# Reading a Nanobody Interface, Swap by Swap

Target: dienelactone hydrolase domain-containing protein, from Cyanophyceae: MSQIEIKTTHVRVPNQDLQIEAYLAQPAREGKFAAVIVFQEIFGVNSNIREITELIAQQGYVAIAPAMYQRIAPGFTRDFSPEHLAFSPEAYQLGLQYYQQVKYAEIFSDIQAAIAYLKTLPSANRYLEDKGDDCDRELLVV

Starting binder, a nanobody, with both chains numbered sequentially: EVQLVESGGGVVQPGGSLRLSCVASRIITDLDPMAWYRQTPGNQRDWLATIFGLLNIYYADSVKGRFTVSRDNAKNTVYLQMNSLRPEDTALYYCRDLVNSYWGQGTLVTVSS

A model of the two together, with the target as the first chain:
């Protein structure tokens, strides 16, 4: 069976004083599942990223997409329609501008916070590897 | 201004395969959304596939499962692998830089016995 019923919610992931907005999708049935962190592209956690997060959860994962721009432009998203190419050059340049302001150390800290958040969920199956040390069925960042 | 050069078209029998290439005149990265289209005479260009980053890879229903878009950023190149070709796939194939709306000159694919 290729589809699992899922539940979705918008959550806030604490990282010290910051509350990182995130989209969470997980199987609706009871169980413990591996986790996936879904990394946004330049347009934030938009409809495309949310759909991918849901598709991953439908395969039996707890999937979370944290907002990479939380310090820079909270709530910034732009939808991308591959059939209609529904974005403007101005939206692309703005998204690229925000992407360039992202600081590596802050993103790493936010990923660690998302991992810690996932460990608090009853549905998370496996201890998530922080920094990629030793887990052979580890967290995927996509 | 960006120039895009498609290649790899040709004549192939039904059920055959071709790999199209699109070489860009500028450095392209995963942040640059690129797409493939095709056109038959007298018709508008039909969207086939889009690649944007690792996760935003999309296909038109008519080619899903048969065509695969990919990129090699070190070569400034986007590929379209076309398998299980059918006579209705006969067209001029274009790549496109979606941000700047630049098109290549096209490469002709003919699928016939």
């Amino acid at each position: 069976m290729s589809q699992i019923e899922i539940k979705t919610t918008h959550v806030r992931v604490p990282n010290q004083d910051l509350q990182i907005e995130a989209y969470l999708a997980q199987p609706a049935r009871e169980g413990k599942f591996a986790a996936v962190i879904v990394f946004q592209e330049i347009f934030g956690v938009n409809s495309n990223i949310r759909e991918i997060t849901e598709l991953i959860a439908q395969q039996g994962y707890v999937a979370i997409a944290p907002a990479m721009y939380q310090r820079i432009a909270p709530g910034f998203t732009r939808d991308f329609s591959p059939e209609h190419l529904a974005f403007s050059p101005e939206a692309y340049q703005l998204g690229l501008q925000y992407y360039q302001q992202v600081k590596y150390a802050e993103i790493f800290s936010d990923i660690q916070a998302a991992i810690a958040y996932l460990k608090t969920l009853p549905s998370a199956n496996r201890y998530l590897e922080d920094k990629g040390d030793d887990c052979d069925r580890e967290l995927l960042v996509v | 201004e960006v120039q895009l050069v498609e290649s790899g078209g040709g004549v192939v029998q039904p059920g055959g395969s071709l790999r199209l290439s699109c070489v860009a005149s500028r450095i392209i990265t995963d942040l640059d959304p690129m797409a493939w289209y095709r056109q038959t005479p007298g018709n508008q260009r039909d969207w086939l596939a889009t690649i944007f980053g690792l996760l935003n890879i999309y296909y038109a229903d008519s080619v899903k499962g048969r065509f695969t878009v990919s990129r090699d950023n070190a070569k400034n190149t986007v590929y379209l692998q076309m398998n299980s070709l059918r006579p209705e796939d006969t067209a001029l194939y274009y790549c496109r830089d979606l941000v700047n709306s630049y098109w290549g000159q096209g490469t002709l694919v003919t699928v016939s016995s």

Everything said here about structure and binding, outcomes included, rests on computer predictions, not on measurements.

## Hydrophobic side chains across the three loops

Q: True or false: swapping Leu31→Trp and Leu54→Ser together gives a variant that outperforms the incumbent, here the starting design, in binding the target? In the binder's CDR1, Leu31 packs against the target's Ile42 and Tyr99, and its backbone hydrogen-bonds to Tyr92. In CDR2, the backbone of Leu54 hydrogen-bonds to the target's Glu41.

A: False; the variant is predicted to underperform, and the incumbent stays. The model finds no placement it trusts, so the new contacts of Trp31 and Ser54 can't be read. Trp is much bulkier than Leu and may crowd the spot beside Ile42 and Tyr99, though the two swaps are not separated.

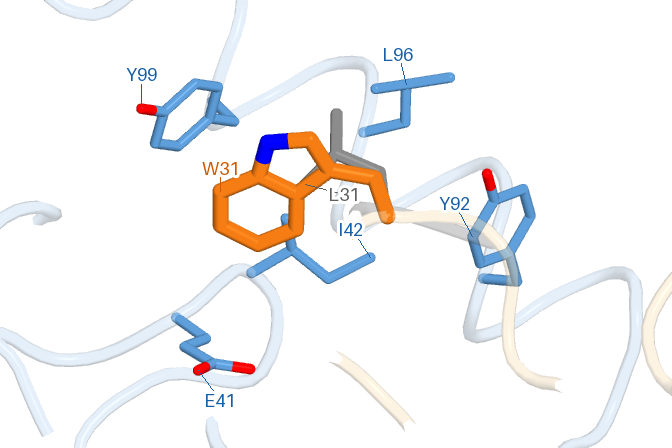
Leu31→Trp, with the old side chain in gray, the new one in orange, and the target's Glu41, Ile42, Tyr92, Leu96 and Tyr99 in blue. The close-ups each come from a single predicted structure, whose polar contacts are dashed; a bond that most other predictions lack is treated as absent in the text.

Q: What is the net effect on binding when the incumbent takes Leu55→Lys in CDR2 and Val99→Arg in CDR3? Leu55 packs against the target's Ile52 and Val142, while Val99 packs against Phe87 and Tyr92.

A: A net loss in predicted binding, so neither swap is kept. The modelled complex is too uncertain to show where Lys55 and Arg99 go. Both swaps bring a positive charge to a place where a hydrophobic side chain had been packing, which is a likely cost.

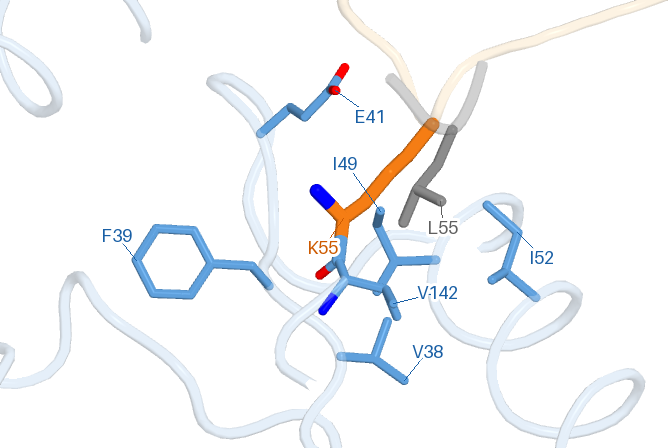
Leu55→Lys, near the target's Val38, Phe39, Glu41, Ile49, Ile52 and Val142.

## The middle of CDR2 and the tip of CDR1

Q: Does the triple swap Phe52→Ile, Gly53→Asp and Arg96→Thr favour binding or disfavour it? Phe52, in CDR2, packs against the target's Ile42, Phe43 and Phe80. Its neighbour Gly53 makes only slight contact with Glu41, and Arg96, in CDR3, has no lasting contact with the target.

A: It disfavours binding, according to the prediction, and the starting design remains the incumbent. No reliable pose emerges for the three new residues. Ile52 is still hydrophobic but lacks the aromatic ring of Phe, so it probably covers Phe43 and Phe80 less well. How much each swap contributes is unknown.

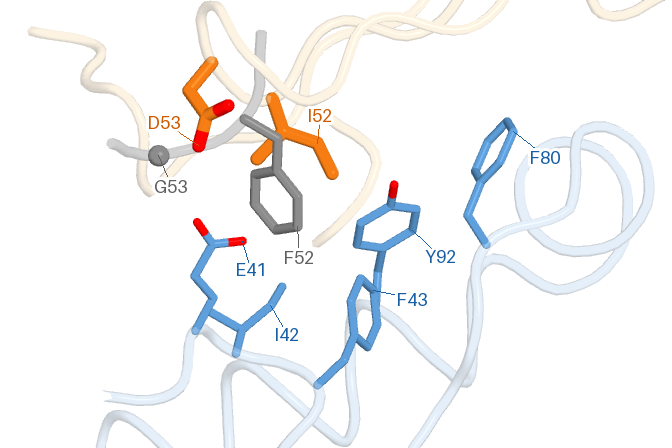
Phe52→Ile and Gly53→Asp, with the target's Glu41, Ile42, Phe43, Phe80 and Tyr92.

Q: True or false: the variant with Thr50→Asp, Gly53→Asn and Arg96→Val outperforms the incumbent? Thr50, in CDR2, brushes the target's Pro82. Gly53 again sits lightly against Glu41, and Arg96 still has no settled partner.

A: False; it is predicted to underperform, and all three swaps are dropped. The model can't place this variant dependably either. Asp50 puts a charge beside Pro82, a nonpolar residue that offers it no obvious partner, which may be part of the cost. The old contacts are too slight to explain the result fully.

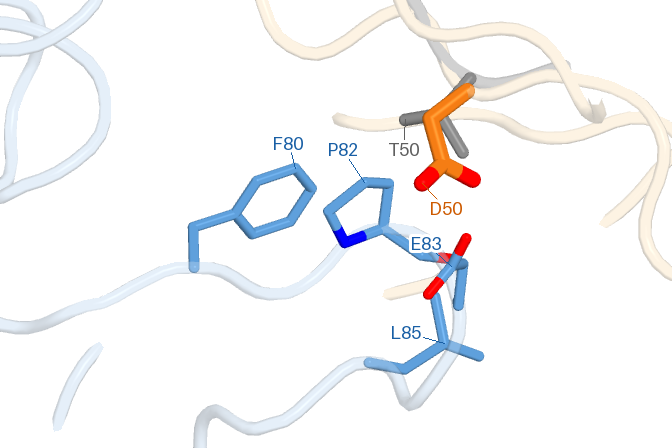
Thr50→Asp, with the variant laid onto the earlier design's pose, near the target's Phe80, Pro82, Glu83 and Leu85.

Q: What is the net effect of altering the incumbent by Asp32→Pro and Pro33→Tyr, two neighbours in CDR1? Asp32 hydrogen-bonds to the target's Tyr92, and Pro33 lightly touches Phe87 and Tyr92.

A: A net loss in predicted binding; the incumbent is unchanged. The contacts of Pro32 and Tyr33 stay unresolved. The side chain of proline can't form a hydrogen bond, so the one from Asp32 to Tyr92 is presumably lost. Whether Tyr33 helps or hurts can't be told from this pair.

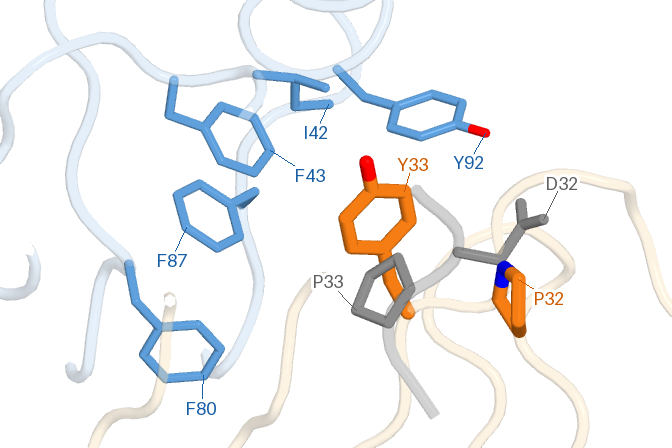
Asp32→Pro and Pro33→Tyr, with the target's Ile42, Phe43, Phe80, Phe87 and Tyr92.

## Around Leu85 and Val142

Q: Does Leu31→Val, made together with Leu98→Gly, favour binding or disfavour it? Leu31 packs against the target's Ile42 and Tyr99, with its backbone hydrogen-bonded to Tyr92. Leu98, in CDR3, packs against Leu85.

A: It favours binding, and the predicted gain is large. Both swaps carry forward into a new incumbent. Val31 packs against Ile42, Leu96 and Tyr99, though its backbone bond to Tyr92 is gone, and Gly98 only grazes Leu85 and Phe87. Elsewhere in the binder, Ala35 now packs against Leu85, Thr50 against Pro82 and Asn56 against Glu41, while Leu55 loses Ile52. Two smaller side chains may let the loops sit better against the target, but the step doesn't show which one matters more.

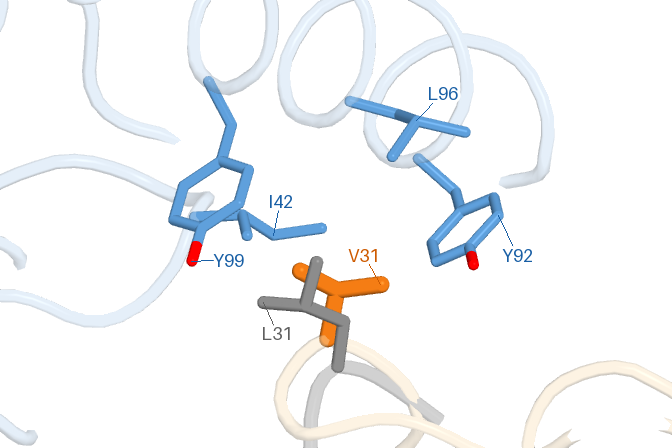
Leu31→Val, with the target's Ile42, Tyr92, Leu96 and Tyr99.

Q: True or false: adding Leu55→Ser and Gly98→Met to the new incumbent gives a better binder? Leu55 now packs against the target's Val142 alone, and Gly98 makes slight contact with Leu85 and Phe87.

A: False; the variant is predicted to fall far behind, and the incumbent holds. Here the pose is readable. Met98 packs against His84 and Leu85, but Ser55 barely reaches Val142. The backbone of Val31 bonds to Tyr92, Leu54 packs against Phe39, and Asn56 bonds to the backbone of Phe39. Against that, Asp32 loses its bond to Tyr92, and Pro33 loses Phe80 and Phe87. Small, polar Ser probably suits Val142 less well than Leu, yet the mixed contacts don't explain so large a drop.

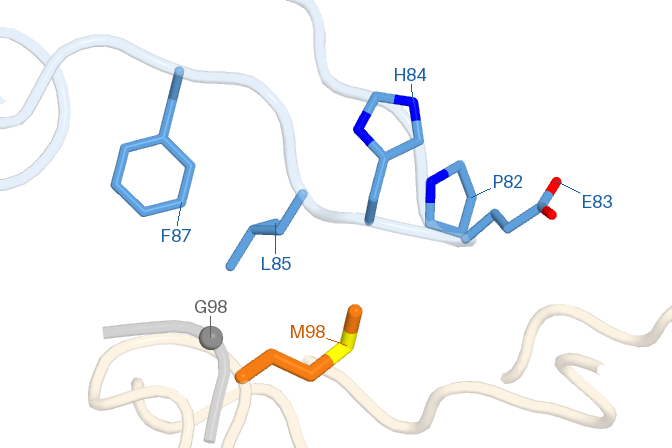
Gly98→Met, with the target's Pro82, Glu83, His84, Leu85 and Phe87.

Q: What is the net effect when the incumbent takes isoleucine at both places, Leu55→Ile and Gly98→Ile? The old contacts are the same: Leu55 against the target's Val142, and Gly98 lightly against Leu85 and Phe87.

A: A large net loss in predicted binding, and both swaps are discarded. Neither isoleucine can be placed with any assurance. Ile55 remains hydrophobic, so lost greasiness is not the explanation there. Added bulk at position 98 is a plausible one, since Met98 also appears in a losing variant, but the pairing leaves this open.

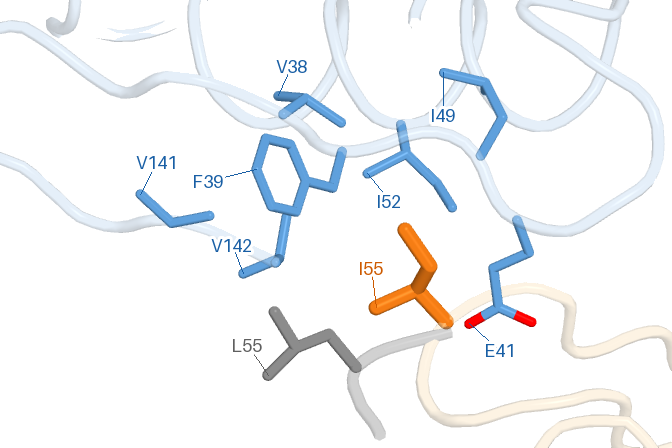
Leu55→Ile, with the target's Val38, Phe39, Glu41, Ile49, Ile52, Val141 and Val142.

Q: Does the pair Val31→Phe and Leu55→Arg favour binding or disfavour it? Val31 packs against the target's Ile42, Leu96 and Tyr99, and Leu55 against Val142.

A: It disfavours binding, by a wide predicted margin, and the incumbent stays in place. The model gives no trustworthy view of Phe31 or Arg55. Arg55, like Lys55 before it, sets a positive charge against hydrophobic Val142, a probable mismatch. Phe31 may add to the harm, but it isn't tested alone.

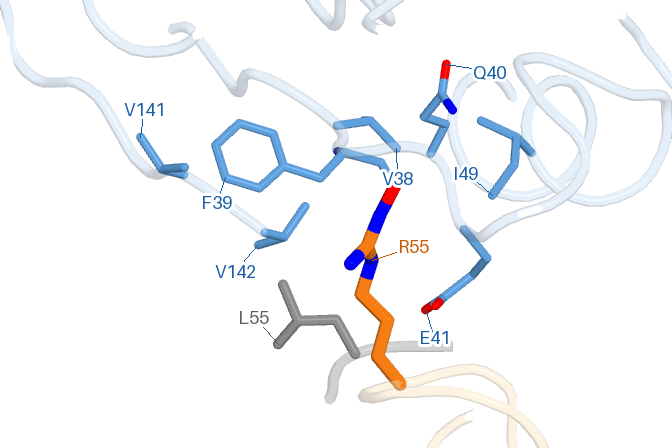
Leu55→Arg, with the target's Val38, Phe39, Gln40, Glu41, Ile49, Val141 and Val142.

## Polar contacts at Glu41 and His84

Q: True or false: Tyr58→Ile with Asp97→Asn improves on the incumbent? Tyr58, in CDR2, hydrogen-bonds to the target's Glu41 and packs against Asn48, Ile52 and Pro82. Asp97, in CDR3, just touches Leu85.

A: False; predicted binding is far worse, and neither swap is adopted. What the new residues touch can't be determined. The side chain of Ile can't hydrogen-bond, so the link from position 58 to Glu41 is presumably lost. The share owed to Asn97 is unknown.

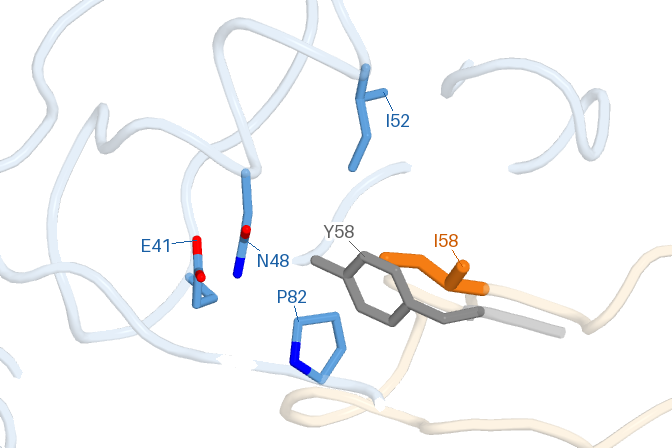
Tyr58→Ile, with the target's Glu41, Asn48, Ile52 and Pro82.

Q: What is the net effect of Pro33→Ile and Arg96→Glu on the incumbent? Pro33 packs against the target's Phe80 and Phe87. Arg96, now engaged, hydrogen-bonds through its side chain to the backbone of His84 and packs against Leu85.

A: A large net loss in predicted binding, leaving the incumbent as it was. The modelled pose is again unreliable. Glu96 reverses the charge of Arg, which probably upsets the contact with His84. Ile33 is hydrophobic like Pro, and its part in the loss is unclear.

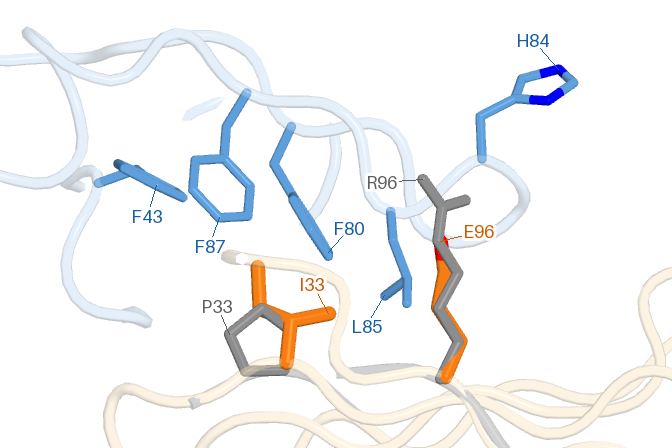
Pro33→Ile and Arg96→Glu, with the variant laid onto the earlier design's pose, near the target's Phe43, Phe80, His84, Leu85 and Phe87.

Q: Does Phe52→Leu, paired with Arg96→Tyr, favour binding or disfavour it? Phe52 packs against the target's Glu41, Ile42, Phe43 and Phe80, while Arg96 holds the backbone of His84 and packs against Leu85.

A: It disfavours binding, with a large predicted loss, so both old residues stay. No firm contacts can be assigned to Leu52 or Tyr96. Leu, like Ile in the earlier step, lacks the aromatic ring of Phe, which may leave Phe43 and Phe80 less well covered. Tyr96 also gives up the positive charge of Arg, and the two effects can't be split.

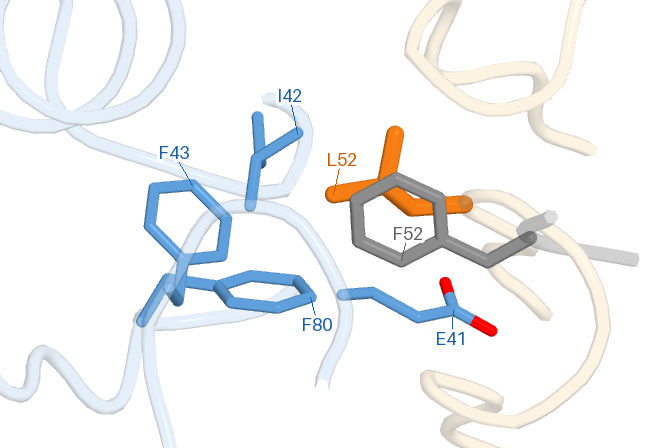
Phe52→Leu, with the target's Glu41, Ile42, Phe43 and Phe80.

Q: True or false: the incumbent gains from Asn56→Gln, Tyr58→Asp and Arg96→His together? Asn56, in CDR2, hydrogen-bonds to the target's Glu41 and packs against Glu41 and Ile52. Tyr58 also bonds to Glu41 and packs against Asn48, Ile52 and Pro82. Arg96 bonds to the backbone of His84 and packs against Leu85.

A: False; it is predicted to do far worse, and none of the three is retained. The arrangement of the new side chains is left undecided. Asp58 would place a negative charge near negatively charged Glu41, so repulsion is likely. Gln56 and His96 can't be judged separately.

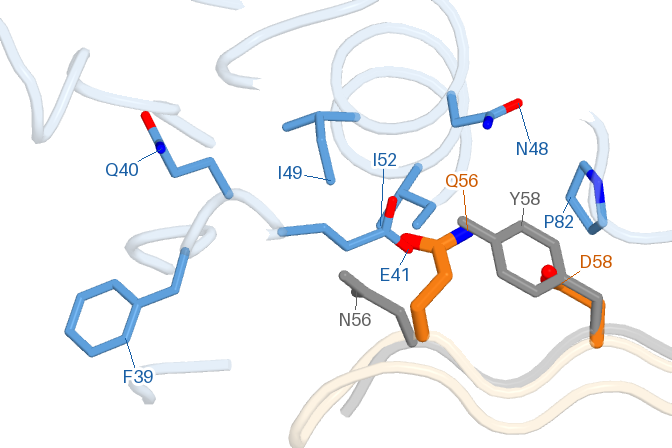
Asn56→Gln and Tyr58→Asp, with the variant laid onto the earlier design's pose, near the target's Phe39, Gln40, Glu41, Asn48, Ile49, Ile52 and Pro82.

## CDR3 beside Phe87 and Tyr92

Q: What is the net effect when the incumbent takes Leu55→Met, Ile57→Leu and Val99→Leu? Leu55 packs against the target's Val142, Ile57 in CDR2 has no steady contact, and Val99 packs against Tyr92.

A: A net gain in predicted binding, and all three swaps carry forward. Met55 keeps Val142, Leu57 still has no lasting contact, and Leu99 packs against both Phe87 and Tyr92. Asp30 gains a hydrogen bond to Tyr99 and Leu54 packs against Phe39, while Arg96 loses its packing on Leu85. The larger side chain of Leu99 likely accounts for the added Phe87 contact, but the overall gain belongs to the trio.

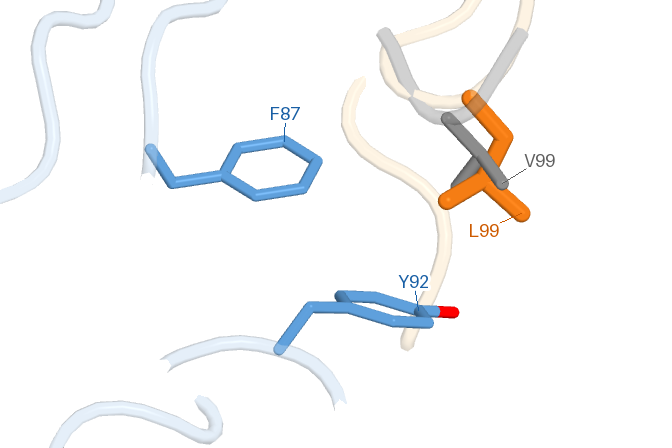
Val99→Leu, with the target's Phe87 and Tyr92.

Q: Does Leu99→Thr, together with Ser101→Gly, favour binding or disfavour it? Leu99 packs against the target's Phe87 and Tyr92. Ser101, also in CDR3, has no steady contact.

A: It favours binding, by prediction, and both swaps join the incumbent. Thr99 keeps Tyr92 but gives up Phe87, and Gly101 remains without a steady partner. Elsewhere, Asn56 gains a side-chain bond to the backbone of Phe39, Tyr58 packs against Glu41, and Arg96 bonds to the backbone of His84. These added contacts may outweigh the lost packing, though neither swap can be credited alone.

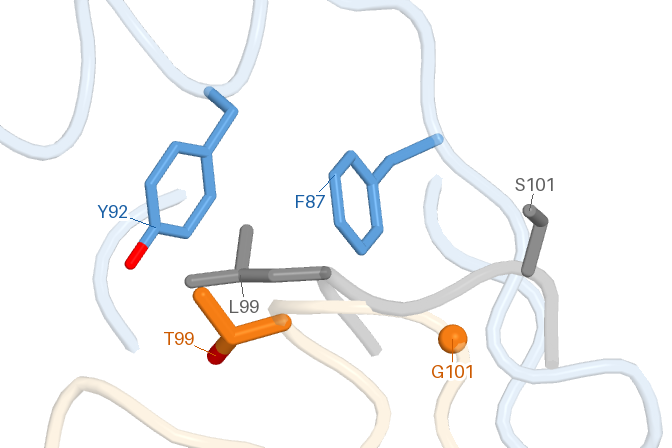
Leu99→Thr and Ser101→Gly, with the target's Phe87 and Tyr92.

This last incumbent is the best design overall, predicted to bind far better than the starting one: EVQLVESGGGVVQPGGSLRLSCVASRIITDVDPMAWYRQTPGNQRDWLATIFGLMNLYYADSVKGRFTVSRDNAKNTVYLQMNSLRPEDTALYYCRDGTNGYWGQGTLVTVSS

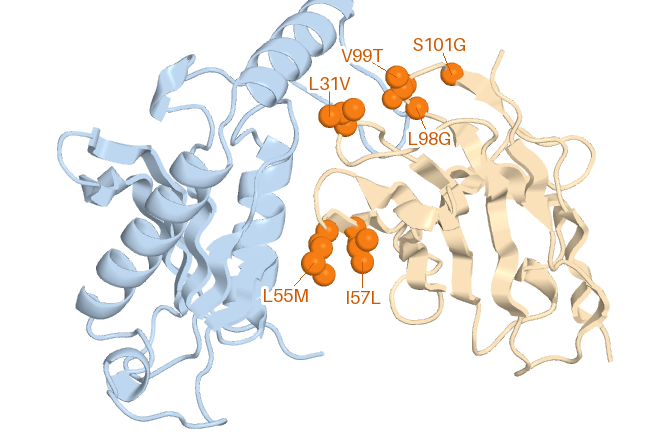
The whole final complex, with the target in pale blue, the binder in pale orange, and the side chains that differ from the start as orange spheres.

## What this target wants from a binder

The predictions favor a compact hydrophobic residue at position 31, where Val meets the target's Ile42, Leu96 and Tyr99; the variants with Trp or Phe there lose. They favor an aromatic residue at 52, where Phe covers Ile42, Phe43 and Phe80, since the variants with Ile or Leu fall behind. At 55, a flexible hydrophobic residue such as Met suits Val142. Lys, Arg and Ser all appear there in losing variants, and so does Ile, so being hydrophobic may not be enough.

Polar partners matter too. Tyr58 and Asn56 both hydrogen-bond to Glu41, and Arg96 reaches the backbone of His84. Every variant that replaces one of these does worse, so the predictions favor keeping them and avoiding a negative charge at 58.

In CDR3, Gly98 belongs to the best design, and the variants with Met or Ile there lose, which hints that bulk is unwelcome. Position 99 accepts Val, Leu or Thr beside Tyr92, while the variant with Arg loses. Pro33 and Thr50 also look worth keeping, on thinner evidence. Nearly all these swaps are tested in company, so each lesson is a leaning of the predictions, not an isolated effect.